# Designing a minibinder against a TIL domain-containing protein

The target is a TIL domain-containing protein from Hyloidea.

Target sequence: MAFWSILLFLQPWIFVSLSEIVEFQSISKGCEDPYKVFRDKRMCYNNCDNLNSTTEACVKPLVYGCDCMDGYVYQSATSNVCVPVSSCNVICPPHMHFDPCLTSYRPTCSTLYKPPILSKGCLPRCVCNTGYVLSDAPVPTCVPIVNCKSIILVNA

Starting binder: PPPPPLPPRLERLLQRYYDDKREFVRNYQPARERADDDDFNREYEEAFRAFAQRYLRELRRLQ

The two are predicted to dock like this:
């Protein structure tokens, strides 16, 4: 009589443990897509349509999960399919050229004297040509570095 | 009206600073896997400060 009651008491722990193991294995299994990797902090939603943007505003919240591996981006603003960056026909704004794997965030006039923020993943972006940096305007544009007023004000 | 152009020596110093800053960052590319490590970031910021200090002194001299 008592042995049957003990078995019922133990079953809830068995189910919880199995559910946690399956859930943990699903999370640790990595990504089903062969062109994605698990990241503990997702990059911004890079896609063929936003690689020429001069802003770093992310379209989606940064959360952990599967994201395109280095050298790949999403095919479009609404796609979950990773494609090679080289397949995007990126047209950069004036005084910029395309870098398929930028390793630090782009400088602006106000950040010129600050250490560049390094990125663990590739940032496929248009970057200012040599001698230019992004302005501090709400929609940044490449301006000659010597036109940055923040450089002059550093000594004031 | 547009701001007046900078003196040629100041212009050249800022161009050199920008170019050398790009090279500084390039030399840290192999270590960027550690970009979220607090000890790495402290060392990186200290190295950048030492690199930049020469340009800041010359910039003050030219102004």
């Amino acid at each position: 009589m008592a042995f049957w009651s003990i078995l019922l008491f133990l079953q809830p722990w068995i189910f919880v443990s199995l559910s946690e193991i399956v859930e943990f294995q699903s999370i640790s299994k990595g990504c089903e897509d062969p062109y994605k990797v698990f990241r503990d902090k997702r990059m911004c939603y890079n896609n063929c349509d936003n690689l020429n943007s001069t802003t770093e505003a992310c379209v989606k919240p940064l959360v952990y999960g599967c994201d395109c591996m280095d050298g790949y981006v999403y095919q479009s603003a609404t796609s979950n399919v990773c494609v090679p960056v080289s397949s995007c026909n990126v047209i950069c704004p004036p005084h910029m050229h395309f870098d398929p794997c930028l390793t630090s965030y782009r400088p602006t006039c106000s950040t010129l004297y600050k250490p560049p923020i390094l990125s663990k993943g590739c940032l496929p972006r248009c970057v200012c040509n040599t001698g230019y940096v992004l302005s501090d305007a709400p929609v940044p544009t490449c301006v000659p570095i010597v036109n940055c007023k923040s450089i002059i004000l550093v000594n004031a | 009206p547009p701001p007046p152009p900078l003196p040629p020596r100041l212009e050249r110093l800022l161009q050199r600073y920008y170019d050398d800053k790009r090279e500084f960052v390039r030399n840290y590319q192999p270590a960027r896997e550690r970009a979220d490590d607090d000890d790495f970031n402290r060392e990186y910021e200290e190295a950048f400060r030492a690199f930049a200090q020469r340009y800041l002194r010359e910039l003050r001299r030219l102004q």

Nothing here has been measured: every structure and outcome is a computational prediction.

## Candidate 1

What happens when the starting binder receives Arg32Leu, in the loop between its helices, and Leu56Glu, in helix 2?

Prediction: The pair is expected to hurt and is dropped. Arg32 originally packs against target Thr103 and hydrogen-bonds to the backbone of target Ser119 and Lys120, while Leu56 rests on target Tyr113. The candidate cannot be placed reliably, so its contacts are unknown, though a leucine side chain cannot form hydrogen bonds.

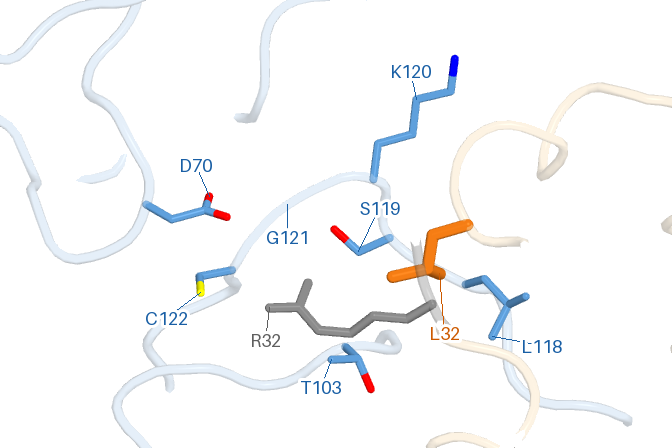
Arg32Leu near target Thr103, Ser119 and Lys120, with the old side chain gray, the new one orange and target residues blue. Only one of the repeated predictions is pictured each time, with dashes for its possible hydrogen bonds; the discussion ignores those that don't recur across predictions.

## Candidate 2

How does helix 1 respond to Glu11Ala and Lys21Arg?

Prediction: The candidate scores above the start and becomes the best design so far. Arg21 keeps lysine's hydrogen bonds to the backbone of target Thr111, Leu112 and Lys114, and extends its packing from target Pro116 to Pro107 and Leu112. Ala11 only grazes target Val146, where glutamate packed, and binder Gln29 loses its hydrogen bond to target Thr103. Arginine's broad, flat tip may supply the gain, but neither edit is tested alone.

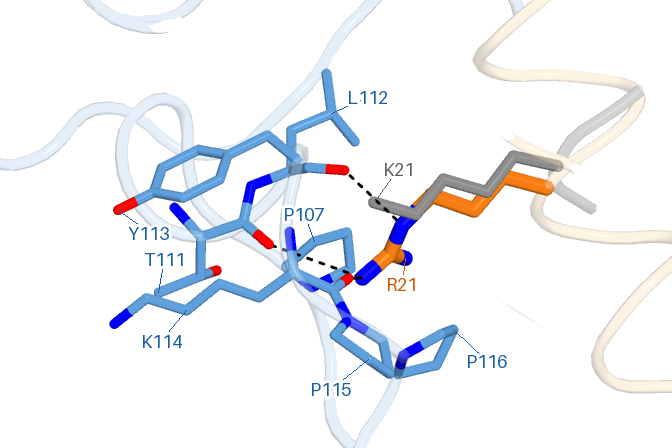
Lys21Arg beside target Pro107, Leu112 and Pro116.

## Candidate 3

What follows from Arg32Met and Glu33Asp in the loop, Tyr44His in helix 2 and Gln63Leu at the C-terminus?

Prediction: The set is predicted to be damaging and is discarded. Met32 loses arginine's salt bridge to target Asp70, along with its packing and backbone hydrogen bonds. His44 still meets target Pro116 and Leu118 but lacks tyrosine's hydrogen bond to the Pro116 backbone and its contact with target Pro115. Binder positions 33 and 63 lose only faint contacts, so they probably matter less.

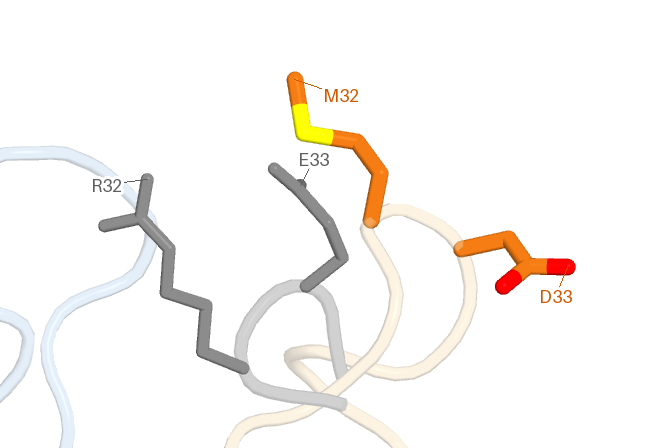
Arg32Met and Glu33Asp, with the old binder overlaid on the new pose.

## Candidate 4

Does Gln15Lys, in helix 1, make a difference?

Prediction: It scores level with the best design so far and is not kept. A glancing contact with target Ile145 becomes one with target Thr130. Binder Arg22 gains a hydrogen bond to that threonine while binder Arg32 loses its salt bridge to target Asp70, changes that may cancel.

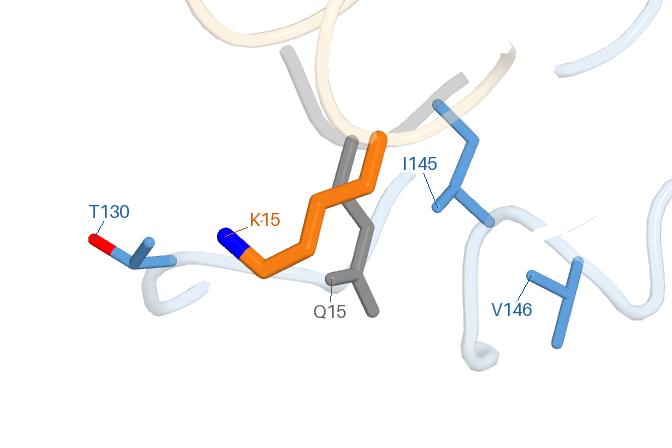
Gln15Lys near target Thr130 and Ile145.

## Candidate 5

What does Ala35Ser do in the loop?

Prediction: The edit is predicted to be tolerated, without benefit, so alanine stays. Alanine only brushes target Leu118 and Lys120, and serine only the latter. Exchanging small side chains at this edge seems to matter little.

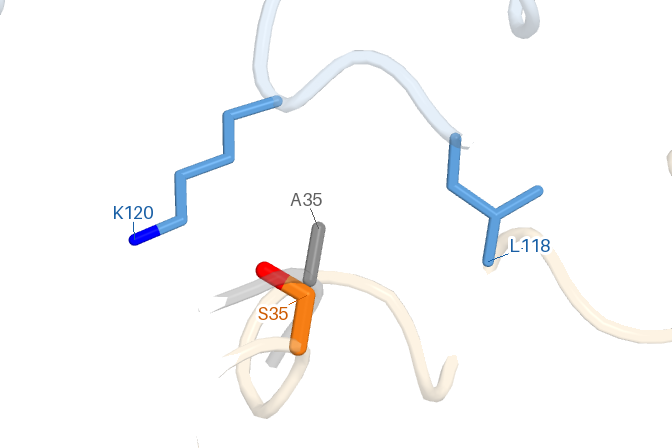
Ala35Ser near target Leu118 and Lys120.

## Candidate 6

How does Phe48Trp, in helix 2, affect the complex?

Prediction: It is predicted to stabilize the complex and is carried forward. Phenylalanine lies along target Tyr113 through Pro116, whereas tryptophan covers Lys114 through Pro116. Elsewhere, binder Leu6 and Leu14 gain packing on target Ile151 and Tyr113, respectively, and binder Gln29 regains its bond to target Thr103, although binder Arg32 and Tyr44 lose some contact. The larger ring may help by adjusting how the whole binder sits.

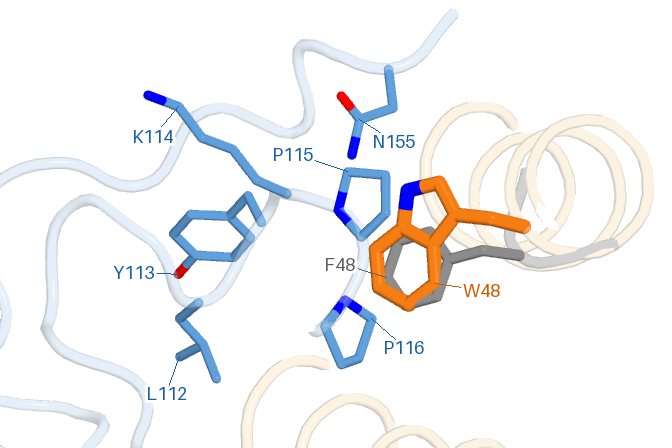
Phe48Trp beside target Tyr113, Lys114, Pro115 and Pro116.

## Candidate 7

What about Ala35Arg in the loop with Arg49Leu in helix 2?

Prediction: This pair scores below the best design so far and is set aside. Ala35 skims target Leu118 and Lys120, and Arg49 skims target Asn155; neither replacement holds a contact. The contacts gained in candidate 6 also disappear, which may outweigh new ones from binder Val25 and Gln29.

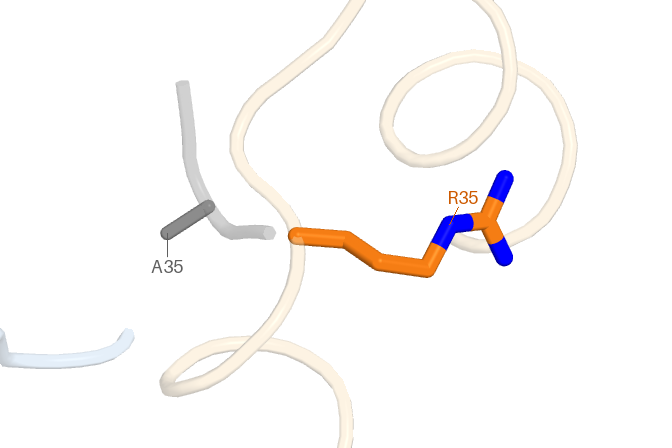
Ala35Arg, with the old binder overlaid on the new pose.

## Candidate 8

What comes of Tyr17Asn and Gln29His in helix 1, Glu33Asp in the loop and Ala52Val in helix 2?

Prediction: Together they are predicted to be advantageous, and all are kept. His29 stays against target Thr103 but hydrogen-bonds to the target's Ser119 backbone instead. Asp33 turns a faint contact with target Lys120 into a salt bridge. Val52 packs against target Tyr113, whereas alanine only grazed target Asn155. Asn17 gives up tyrosine's contacts with target Leu112 and Tyr113. The binder also shifts position, and no single edit can take the credit.

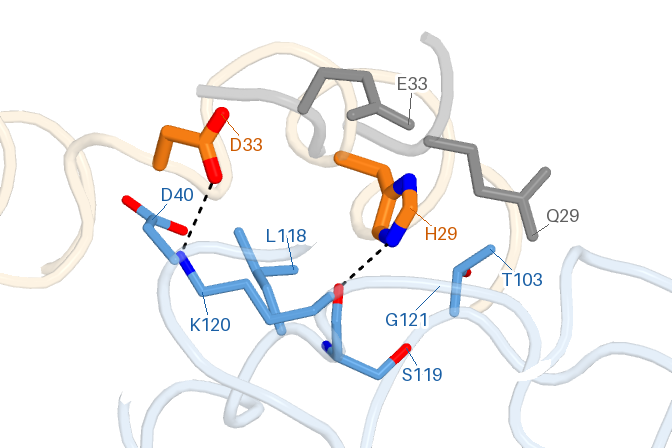
Gln29His and Glu33Asp near target Thr103, Ser119 and Lys120.

## Candidate 9

How does the loop take Arg32Met and Asp36Ser?

Prediction: They are predicted to destabilize the complex greatly and are dropped. Met32 still lies against target Leu118 and Lys120 but lacks arginine's hydrogen bond to the Lys120 backbone. Ser36 loses aspartate's salt bridge to target Lys41. Packing alone seems a poor substitute for these polar links.

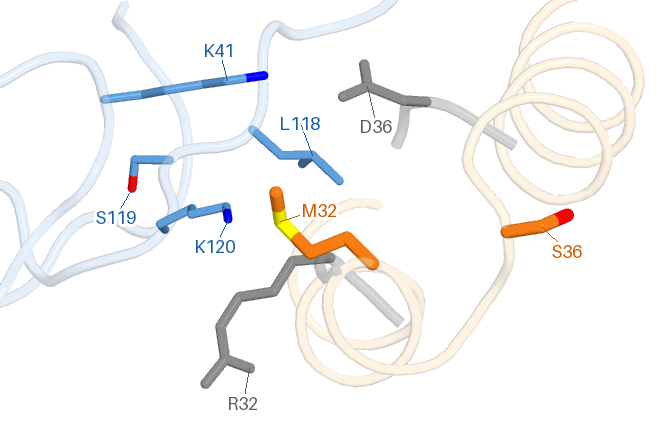
Arg32Met and Asp36Ser near target Lys41, Leu118 and Lys120.

## Candidate 10

Where do Gln15His in helix 1 and Asp36Leu in the loop leave the design?

Prediction: It scores far below the best design so far, which stands. Beforehand, Gln15 hydrogen-bonds to target Thr130 and Asp36 pairs with target Lys41. No dependable arrangement emerges afterward. Leucine cannot form the salt bridge, a plausible cause, though histidine may contribute.

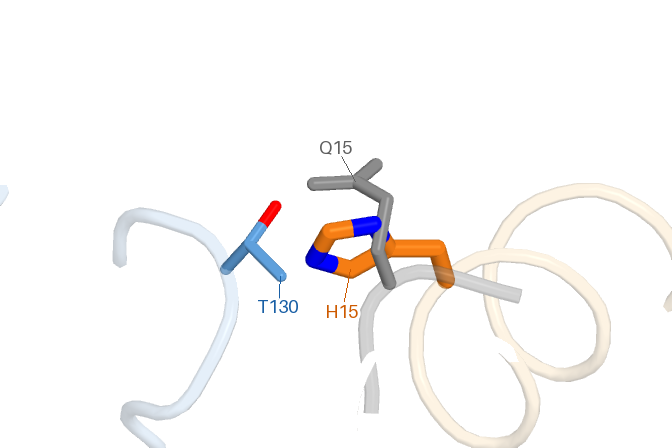
Gln15His near target Thr130, with the candidate overlaid on the earlier pose.

## Candidate 11

What is the effect of Arg21His in helix 1 with Tyr44Ala in helix 2?

Prediction: The pair is expected to hurt badly and is rejected. Arg21 packs against target Pro107 and Pro116, while Tyr44 contacts target Pro115 and Leu118 and hydrogen-bonds to the Pro116 backbone. The new pose is too uncertain to read, but shorter side chains may leave this proline-rich loop poorly covered.

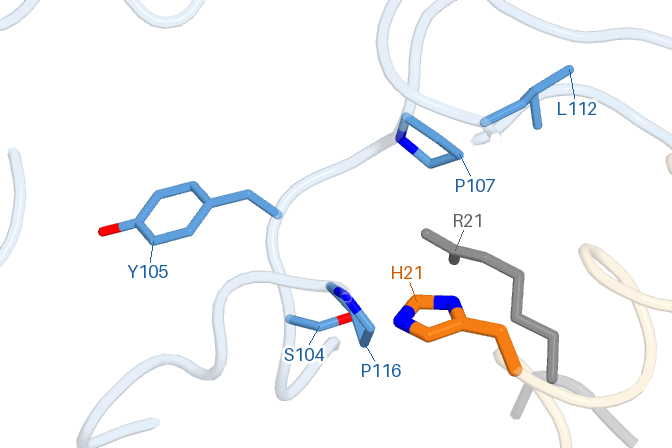
Arg21His near target Pro107, Leu112 and Pro116.

## Candidate 12

How do His29Phe in helix 1 and Glu45His in helix 2 fare?

Prediction: They are predicted to be tolerated, with no gain, and are not adopted. Phe29 keeps the packing on target Thr103 and reaches target Gly121, perhaps offsetting the lost hydrogen bond to target Ser119. Binder position 45 only brushes target Pro115 either way.

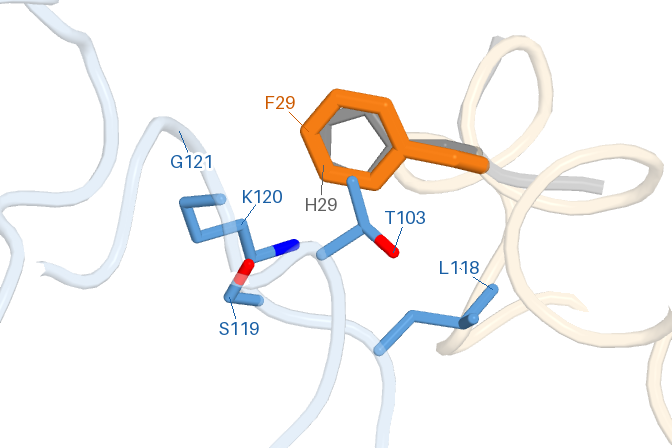
His29Phe near target Thr103, Ser119 and Gly121.

## Candidate 13

What if helix 2 carries Trp48Val and Val52Ile?

Prediction: The change is predicted to be severely damaging and is discarded. Trp48 spans target Tyr113 through Pro116 and hydrogen-bonds to the backbone there; Val48 reaches only Pro115. Binder position 52 moves from target Tyr113 to Pro115, the pose changes, and binder Tyr44 loses its bond to target Pro116. Valine is probably too small to replace the ring.

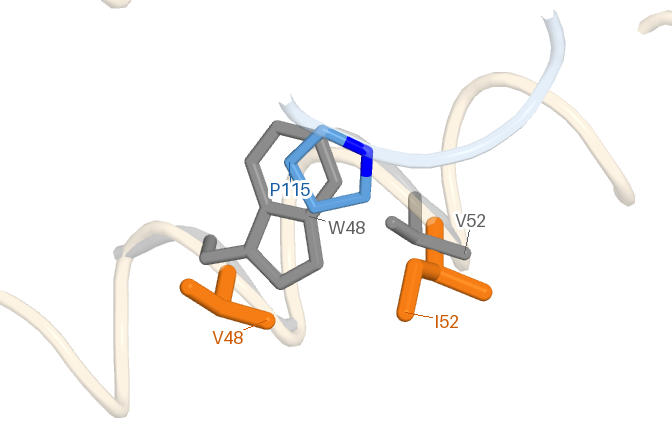
Trp48Val and Val52Ile beside target Pro115, with the old binder overlaid on the new pose.

## Candidate 14

What do Val52Pro and Leu56Arg do in the same helix?

Prediction: They are expected to hurt greatly, and neither is kept. Pro52 retains only a trace of valine's packing on target Tyr113. Leu56 has no lasting contact, and Arg56 merely skims target Tyr113, Asn155 and Ala156. Proline lacks the backbone hydrogen that helices use for bonding, so it may also distort helix 2.

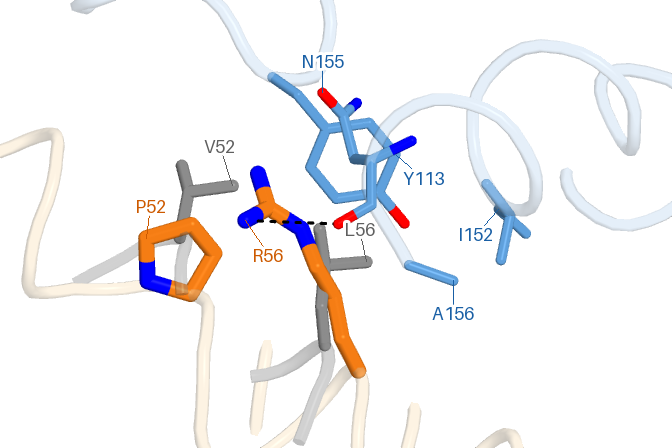
Val52Pro and Leu56Arg near target Tyr113, Asn155 and Ala156.

## Candidate 15

What happens when His29Gln and Trp48Phe restore a starting residue in each helix?

Prediction: The candidate scores far below the best design so far, so His29 and Trp48 stay. Both replacements preserve the packing but lose hydrogen bonds to the target backbone: Gln29 at Ser119, and Phe48 at Tyr113 and Lys114. Candidate 6 favors tryptophan and candidate 12 tolerates losing the Ser119 bond, making Trp48Phe the likelier cause.

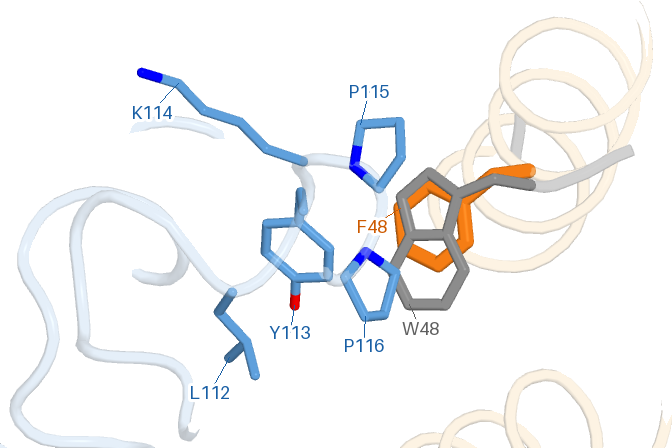
Trp48Phe beside target Tyr113, Lys114, Pro115 and Pro116.

## Candidate 16

How do Arg32Trp and Asp36Phe in the loop combine with Glu45Ile and Leu56Ile in helix 2?

Prediction: The combination is predicted to destabilize the complex and is dropped. Trp32 touches target Lys120 but loses arginine's backbone bond there and its packing on target Leu118. Phe36 forfeits the salt bridge to target Lys41. The isoleucines, like their predecessors, make little or no contact, so the loop edits are the likelier cause.

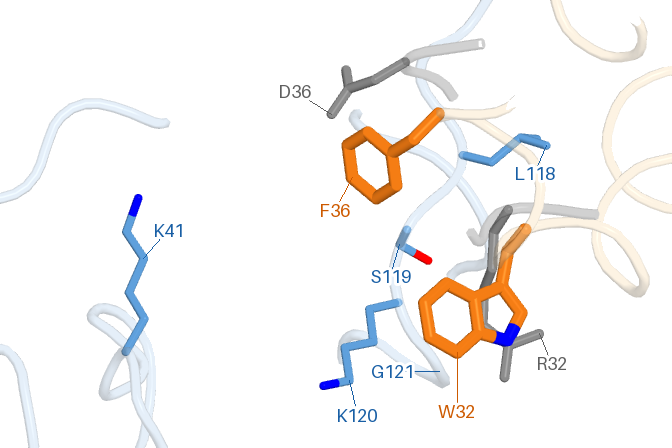
Arg32Trp and Asp36Phe near target Lys41, Leu118 and Lys120.

## Candidate 17

What results from Pro7Arg and Leu14Val, early in helix 1?

Prediction: The pair is expected to help and gives the new best design so far. Where proline made no lasting contact, Arg7 packs against target Val146 and hydrogen-bonds to target Asn147. Leu14 only grazed target Thr130 and Gly131, while Val14 settles against target Ile145 and Ile151. Either edit, or both, may improve the fit to this largely hydrophobic patch.

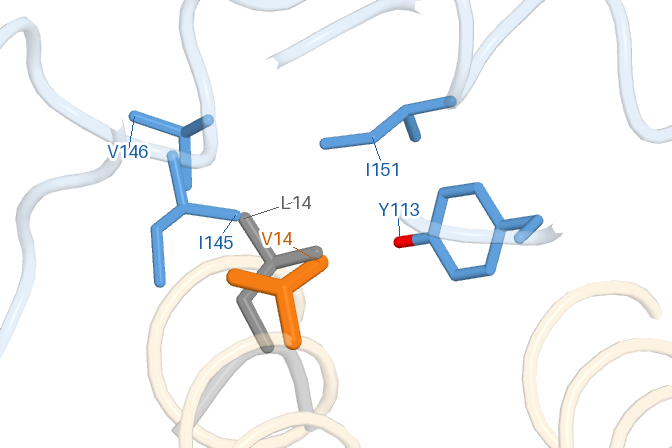
Leu14Val near target Ile145 and Ile151, with the old binder overlaid on the new pose.

## Candidate 18

How does the binder fare with Tyr18Leu in helix 1 and Glu45Arg in helix 2?

Prediction: It scores below the best design so far, and neither edit is kept. Tyr18 packs against target Pro107, Leu112 and Ile145, but leucine reaches only Ile145. Arg45 lightly touches target Pro115, where glutamate held no contact. Losing the aromatic ring's reach is the more probable explanation.

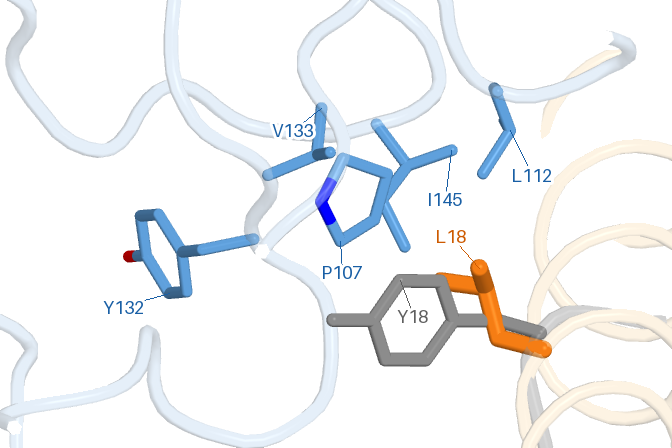
Tyr18Leu near target Pro107, Leu112 and Ile145.

## What this target wants from a binder

Candidate 17 is the best design overall and scores far above the start. It carries Pro7Arg, Glu11Ala, Leu14Val, Tyr17Asn, Lys21Arg, Gln29His, Glu33Asp, Phe48Trp and Ala52Val, and its interface is predicted with confidence.

Final binder: PPPPPLRPRLARLVQRNYDDRREFVRNYHPARDRADDDDFNREYEEAWRAFVQRYLRELRRLQ

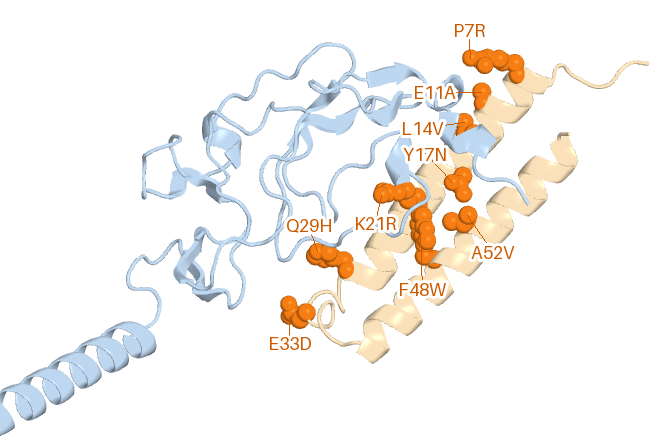
The final complex, with the target pale blue, the binder pale orange and side chains that differ from the start as orange spheres.

The predictions favor large side chains around the target's proline-rich stretch, Pro107 through Leu118. Binder Trp48 and Tyr44 combine ring packing with hydrogen bonds to its backbone, supported by binder Tyr18, Arg21 and Tyr55. Only Phe48Trp shows a benefit in isolation; the other preferences are inferred from contacts and grouped edits.

In the binder's loop, the predictions favor charged residues: Arg32 for the backbone of target Lys120, Asp33 for its side chain, and Asp36 for target Lys41. Along helix 1, they favor hydrophobic Leu10 and Val14 at the patch formed by target Ile145 and Ile151, Arg7 reaching target Val146 and Asn147, and histidine or phenylalanine at position 29 against target Thr103.

The modelled outcomes argue against uncharged replacements for binder Arg32 or Asp36, smaller side chains at positions 18, 21, 44 or 48, and proline at position 52 in helix 2.